# Designing a nanobody against a FeoA-like domain

A tyrosine, with its broad ring and polar tip, sits on a strand of this target, near a helix bearing methionines and a glutamate. The target is a bacterial ferrous iron transporter FeoA-like domain-containing protein. Every structure and outcome here comes from a predictive model, and no binding has been measured.

Target sequence: MMDVTPLASLMPGQAGVIAELHGDDSLRVRLMEMGLIRGETVHVLKYAPLGDPVELDIAGYHLSIRKGDAQRILVSPTGQPTR

Starting nanobody: QVQLQESGGGLVQTGGSLRLSCKASGRTVRILNVAWSRQAPGKQREFVASINWIVGTTYYSGSVKGRFTVSRDNAKETVYLQMNDLKPEDSAVYYCAAPRGGLGGEDLDRYDYWGRGTQVTVSS

Structure prediction before any mutation:
Amino acid sequence: MMDVTPLASLMPGQAGVIAELHGDDSLRVRLMEMGLIRGETVHVLKYAPLGDPVELDIAGYHLSIRKGDAQRILVSPTGQPTR
Amino acid sequence: QVQLQESGGGLVQTGGSLRLSCKASGRTVRILNVAWSRQAPGKQREFVASINWIVGTTYYSGSVKGRFTVSRDNAKETVYLQMNDLKPEDSAVYYCAAPRGGLGGEDLDRYDYWGRGTQVTVSS
Repeated sequence: MMDVTPLASLMPGQAGVIAELHGDDSLRVRLMEMGLIRGETVHVLKYAPLGDPVELDIAGYHLSIRKGDAQRILVSPTGQPTR
Repeated sequence: QVQLQESGGGLVQTGGSLRLSCKASGRTVRILNVAWSRQAPGKQREFVASINWIVGTTYYSGSVKGRFTVSRDNAKETVYLQMNDLKPEDSAVYYCAAPRGGLGGEDLDRYDYWGRGTQVTVSS
């Protein structure tokens, strides 16, 4: 089993491959509709000044989500930074 | 860039059915949803229906709900609009559209890629 960590634990410039989505069904569907699905690579671009929301790059588009939502997205960190 | 091409338009009698197709092609950015819109002469473009490419959830305007069905075939990179119980007021040029990133919802201003359209004419 590969190690996973919450997406919210990644620093700007880091990336990970989505492994699991936690939360109730409505939250998981909403995240999946935005492209946050298992196997997709997500890159953390920045956090707003107070640490929330977090801006991501997914499949070539930028997406801002709440840090609490990013905590429920488990990723396998990649060894290759982007940007 | 994504290219969208509609097909399947034509002339049909009131009460009839028609199936439109929207083929996506070109250099791929992941498309999260595809919407159908329509524009009748002298009217603004209006949202008809949409489907989320990832999970397949569908959304319909009130004027078409229960009569139209949107579906997708990801292997063919195609979205369909099945139109049943057609009425003269459904006559329009139908367009498919996709946002460059994110979800467009019912706000047609959020859509960046547009097809050339296909004419649907419903006779009395």

Numbering runs sequentially along each chain, without an antibody scheme. Mutations are always in the binder, and each variant is compared with the template, the best design so far. The first template is the starting nanobody, which the model cannot place reliably on the target.

## G105K

Problem: True or false: G105K would favor binding to the target.

Solution: False; predicted binding is about the same. The new CDR3 lysine finds no lasting partner, and the template stays.

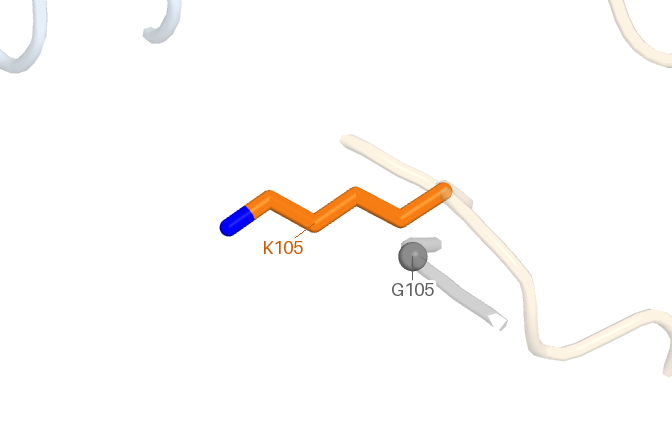
G105K, with no target residue near enough to draw; close-ups show old side chains in gray, new ones in orange and target residues in blue. In every panel, a dashed line is a polar contact in that particular model; the description keeps to bonds found in a majority of the models.

## P99Q+G101R+G105K

Problem: Is P99Q+G101R+G105K a good or bad idea for binding?

Solution: A good idea; predicted affinity rises. In CDR3, K105 forms a salt bridge with the target's helical E33, R101 grazes target Y61, and Q99 makes no stable contact. Since G105K alone does not help, at least one companion seems necessary. This variant becomes the template.

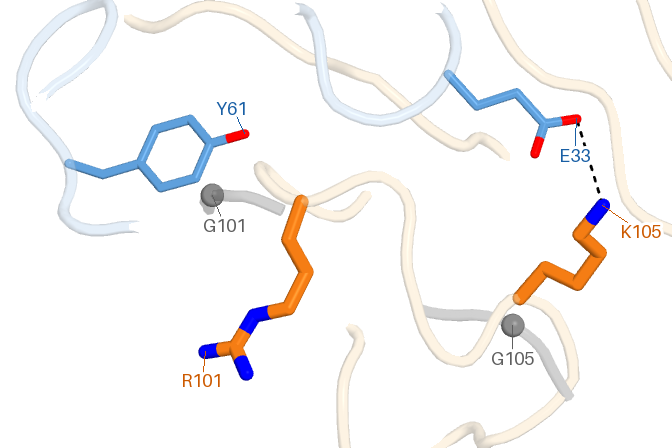
G101R and G105K with target E33 and Y61, the two designs superimposed.

## N33T+I54L+L103P

Problem: How tightly does N33T+I54L+L103P bind compared with the template?

Solution: Far more weakly, the model predicts, and the pose becomes uncertain. In the template, binder N33 has no regular partner, I54 rests against target I37, and L103 against target M34. Proline might distort CDR3, but the three effects cannot be separated here.

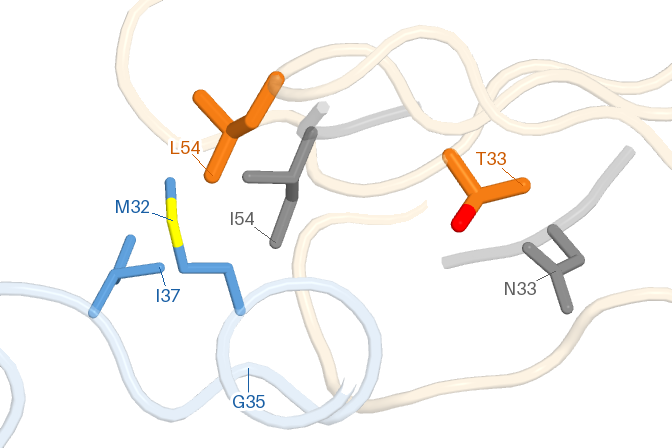
I54L and N33T with target M32, G35 and I37.

## I54L

Problem: How does I54L alone alter recognition of the target?

Solution: Modelled recognition is essentially unchanged, so the template stays. Leucine in CDR2 meets target I37 as isoleucine does, suggesting that either hydrophobic shape fits. The previous loss therefore probably involves N33T or L103P.

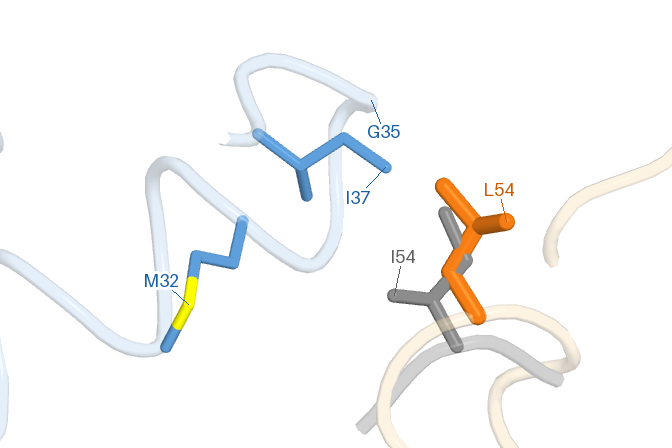
I54L with target M32, G35 and I37.

## K105Y

Problem: Does K105Y sacrifice binding strength?

Solution: Yes, predicted strength falls. Uncharged tyrosine loses the salt bridge to target E33 and makes no consistent contact of its own. Binder Y59 gains a hydrogen bond to E33, apparently too little to compensate.

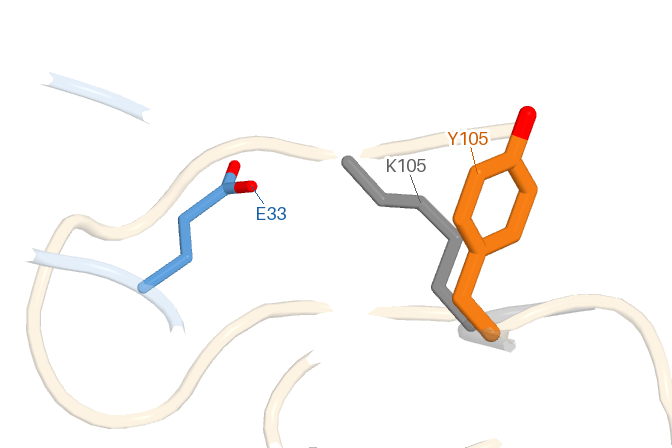
K105Y with target E33.

## V34M

Problem: True or false: V34M would favor binding.

Solution: False; computed binding holds level, and the template stays. Neither valine nor methionine at this CDR1 position engages the target steadily.

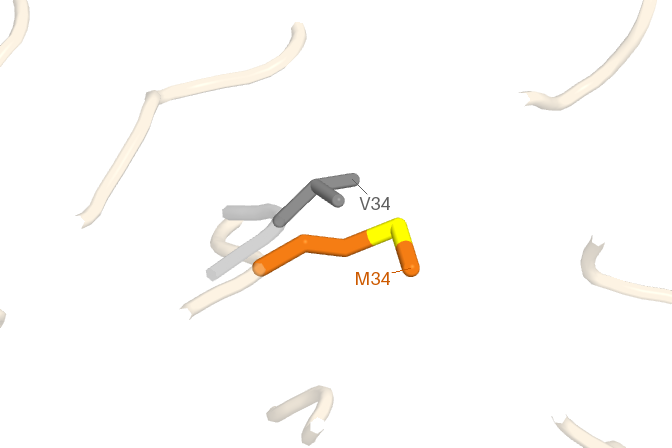
V34M, with no target residue close enough to show.

## R30E+G102M+L103R

Problem: Is R30E+G102M+L103R a good or bad idea?

Solution: A bad idea; predicted binding drops sharply, leaving no reliable pose. In the template, R30 in CDR1 forms a salt bridge with target E40, G102 skims target E33 and M34, and L103 lies against M34. A glutamate facing E40 could repel it, though the bulkier 102 or charged 103 may also be responsible.

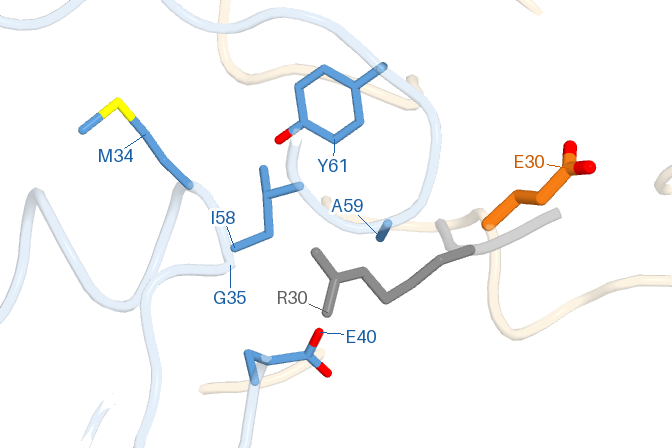
R30E with target residues including G35, E40 and Y61, the two designs superimposed.

## L32M+V55F+K105D

Problem: Describe how L32M+V55F+K105D binds relative to the template.

Solution: It is expected to bind much more weakly, and the model cannot settle on a placement. The template's L32 nestles against target M34 and G35, V55 against target M32 and E33, and K105 pairs with E33. Crowding by phenylalanine and repulsion between aspartate and E33 are both plausible, but neither is tested alone.

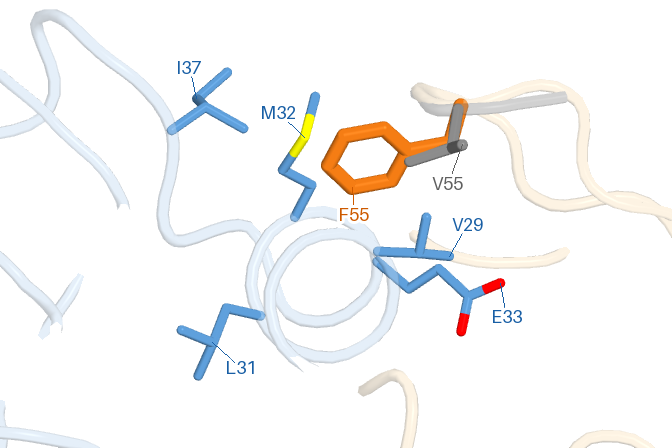
V55F with target residues including M32, E33 and I37, the two designs superimposed.

## R110L

Problem: What does R110L do to recognition?

Solution: Predicted recognition improves. Neither side chain at this CDR3 position holds a contact with the target, but binder R30 gains a hydrogen bond to the backbone of target G35. The benefit seems indirect, perhaps through loop shape. R110L joins the template.

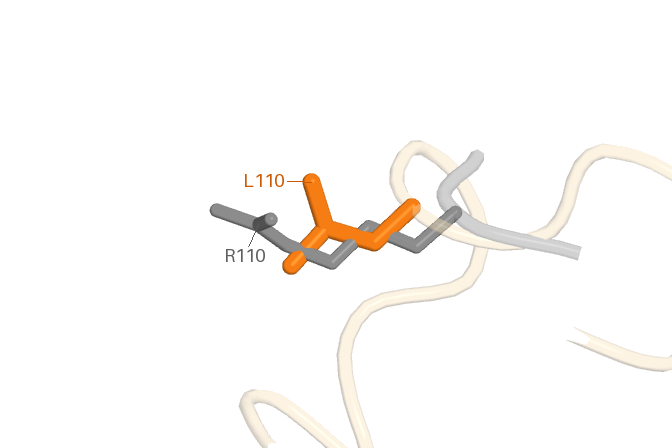
R110L, with no target residue within drawing range.

## R30T+I54Q+R100A

Problem: Does R30T+I54Q+R100A cost binding strength?

Solution: Yes, a great deal by prediction, and no dependable pose remains. The template's R30 reaches target G35, A59 and E40, I54 touches target I37, and R100 leans on target Y61. The variant shortens both arginines, removes their charges and makes position 54 polar, so any of these could contribute.

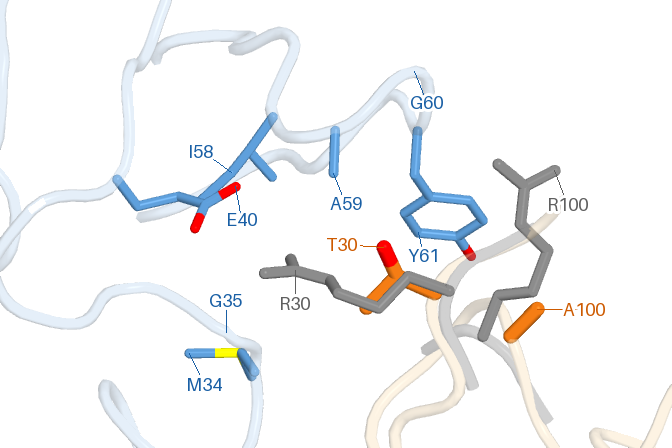
R30T and R100A with target residues including E40, A59 and Y61, the two designs superimposed.

## R100H+R101M+L103M

Problem: True or false: R100H+R101M+L103M would favor binding.

Solution: False; it is predicted to disfavor binding. H100 keeps the contact with target Y61 and M103 the one with target M34, but M101 lets go of Y61. Binder R30 picks up Y61 while losing its hydrogen bond to target G35. Arginine's flat, charged tip may suit the ring better than methionine does, though no single mutation can be blamed.

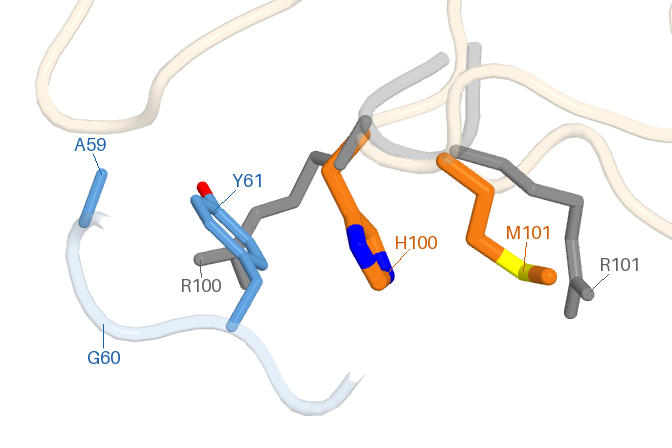
R100H and R101M with target A59, G60 and Y61.

## G102N

Problem: Is G102N a good or bad idea?

Solution: A bad idea; expected binding falls steeply and the pose becomes unreliable. Glycine only brushes target E33 and M34, so it may supply clearance or a backbone turn that other residues cannot. That would also fit the loss in the variant containing G102M.

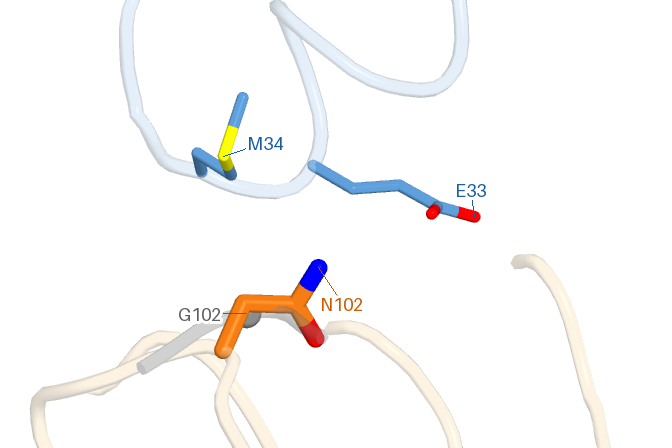
G102N with target E33 and M34.

## V29T

Problem: How tightly does V29T bind compared with the template?

Solution: More weakly, according to the model. Binder V29 in CDR1 has no settled contact, whereas threonine lightly touches target Y61, and R100 gains a hydrogen bond to that tyrosine. However, R30 loses its bond to target G35 and K105 its salt bridge to target E33, suggesting a shift that costs more than it gains.

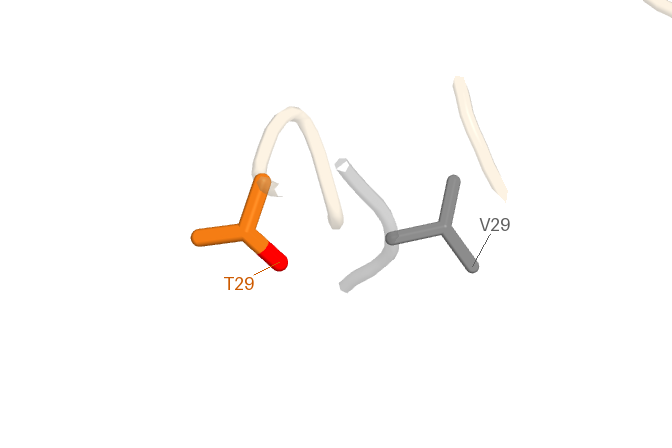
V29T with the two designs superimposed and no target residue near enough to draw.

## N52E+V55A+R101H

Problem: How does N52E+V55A+R101H alter recognition?

Solution: Computed recognition worsens greatly, with no trustworthy pose. The template's N52 in CDR2 lies against target E33 and hydrogen bonds to its backbone, V55 covers target M32 and E33, and R101 meets target Y61. An acid beside E33 is a likely liability, but the two smaller side chains may matter too.

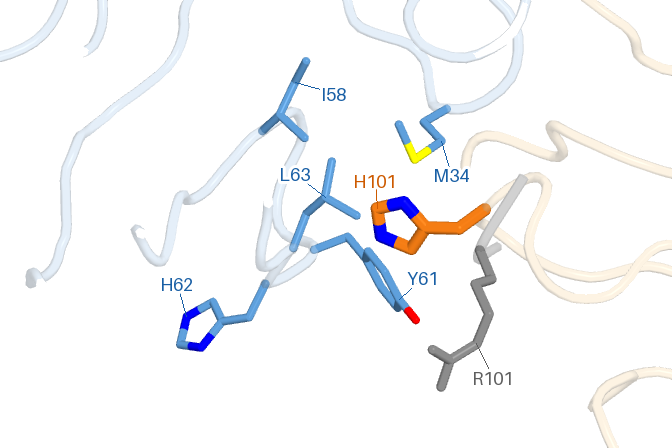
R101H with target residues including M34, Y61 and L63, the two designs superimposed.

## R100I

Problem: Does R100I sacrifice binding strength?

Solution: Yes, the predicted loss is large. Arginine rests against target Y61, while isoleucine scarcely reaches it, and binder R30 loses its hydrogen bond to target G35. Hydrophobicity alone seems insufficient here; the ring probably suits a longer or flatter partner.

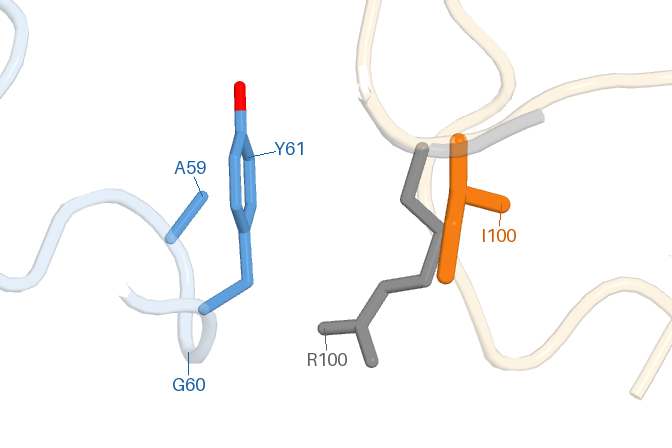
R100I with target A59, G60 and Y61.

## W53L

Problem: True or false: W53L would favor binding.

Solution: True, in the prediction, and W53L joins the template. Neither residue at this CDR2 position contacts the target consistently, so the contacts do not explain the gain. Binder R30 even loses its hydrogen bond to target G35, which suggests that bond is dispensable.

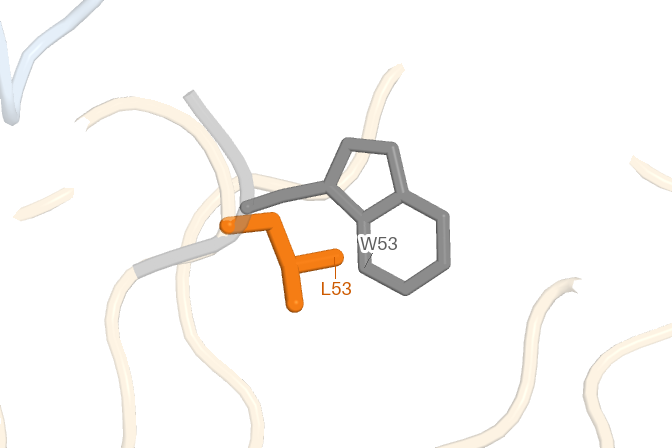
W53L, with no target residue near enough to appear.

## L103S

Problem: Is L103S a good or bad idea?

Solution: A good idea; modelled affinity rises, and the mutation is kept. Serine sits against target M34 as leucine does, so a large hydrophobic side chain appears unnecessary. The contacts leave open why serine does better.

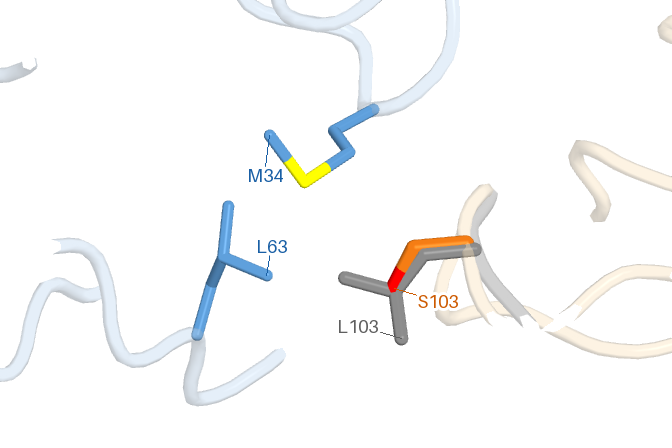
L103S with target M34 and L63.

## What the target wants from a binder

The best design carries W53L+P99Q+G101R+L103S+G105K+R110L. It is predicted to bind far better than the starting nanobody, and its interface is modelled with confidence.

Final sequence: QVQLQESGGGLVQTGGSLRLSCKASGRTVRILNVAWSRQAPGKQREFVASINLIVGTTYYSGSVKGRFTVSRDNAKETVYLQMNDLKPEDSAVYYCAAQRRGSGKEDLDLYDYWGRGTQVTVSS

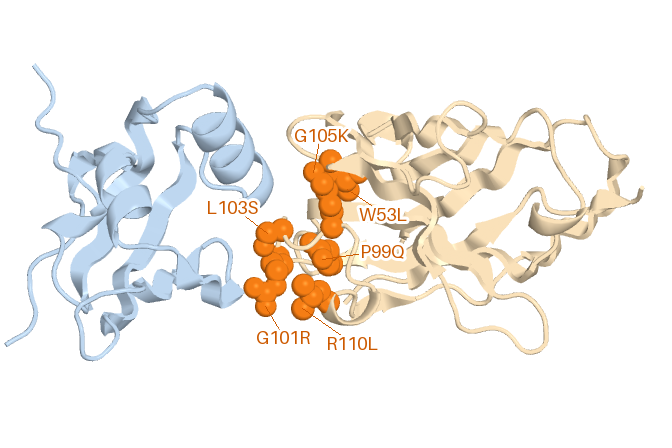
The final complex, with the target in pale blue, the binder in pale orange and side chains that differ from the start as orange spheres.

On the target's strands, the predictions favor arginines. Binder R30 forms a salt bridge with E40, while R100 and R101 lie against Y61, and R100 also hydrogen bonds to the backbone of target A59. Of these three arginines, only R100 is replaced on its own.

Along the target's helix, they favor neutral side chains of modest size. Binder N52 hydrogen bonds to the backbone of E33, T57 also bonds to E33, V55 covers M32 and E33, and L32 and S103 meet M34. Lysine is preferred to tyrosine at binder position 105, and position 54 accepts isoleucine or leucine, although neither position is among the final contacts. Leucines at 53 and 110 help without steadily touching the target.

The predictions argue against replacing the binder's G102, putting isoleucine at 100 or putting threonine at 29. Acidic residues facing target E33 or E40 also look unfavorable, though that evidence comes only from combined mutations.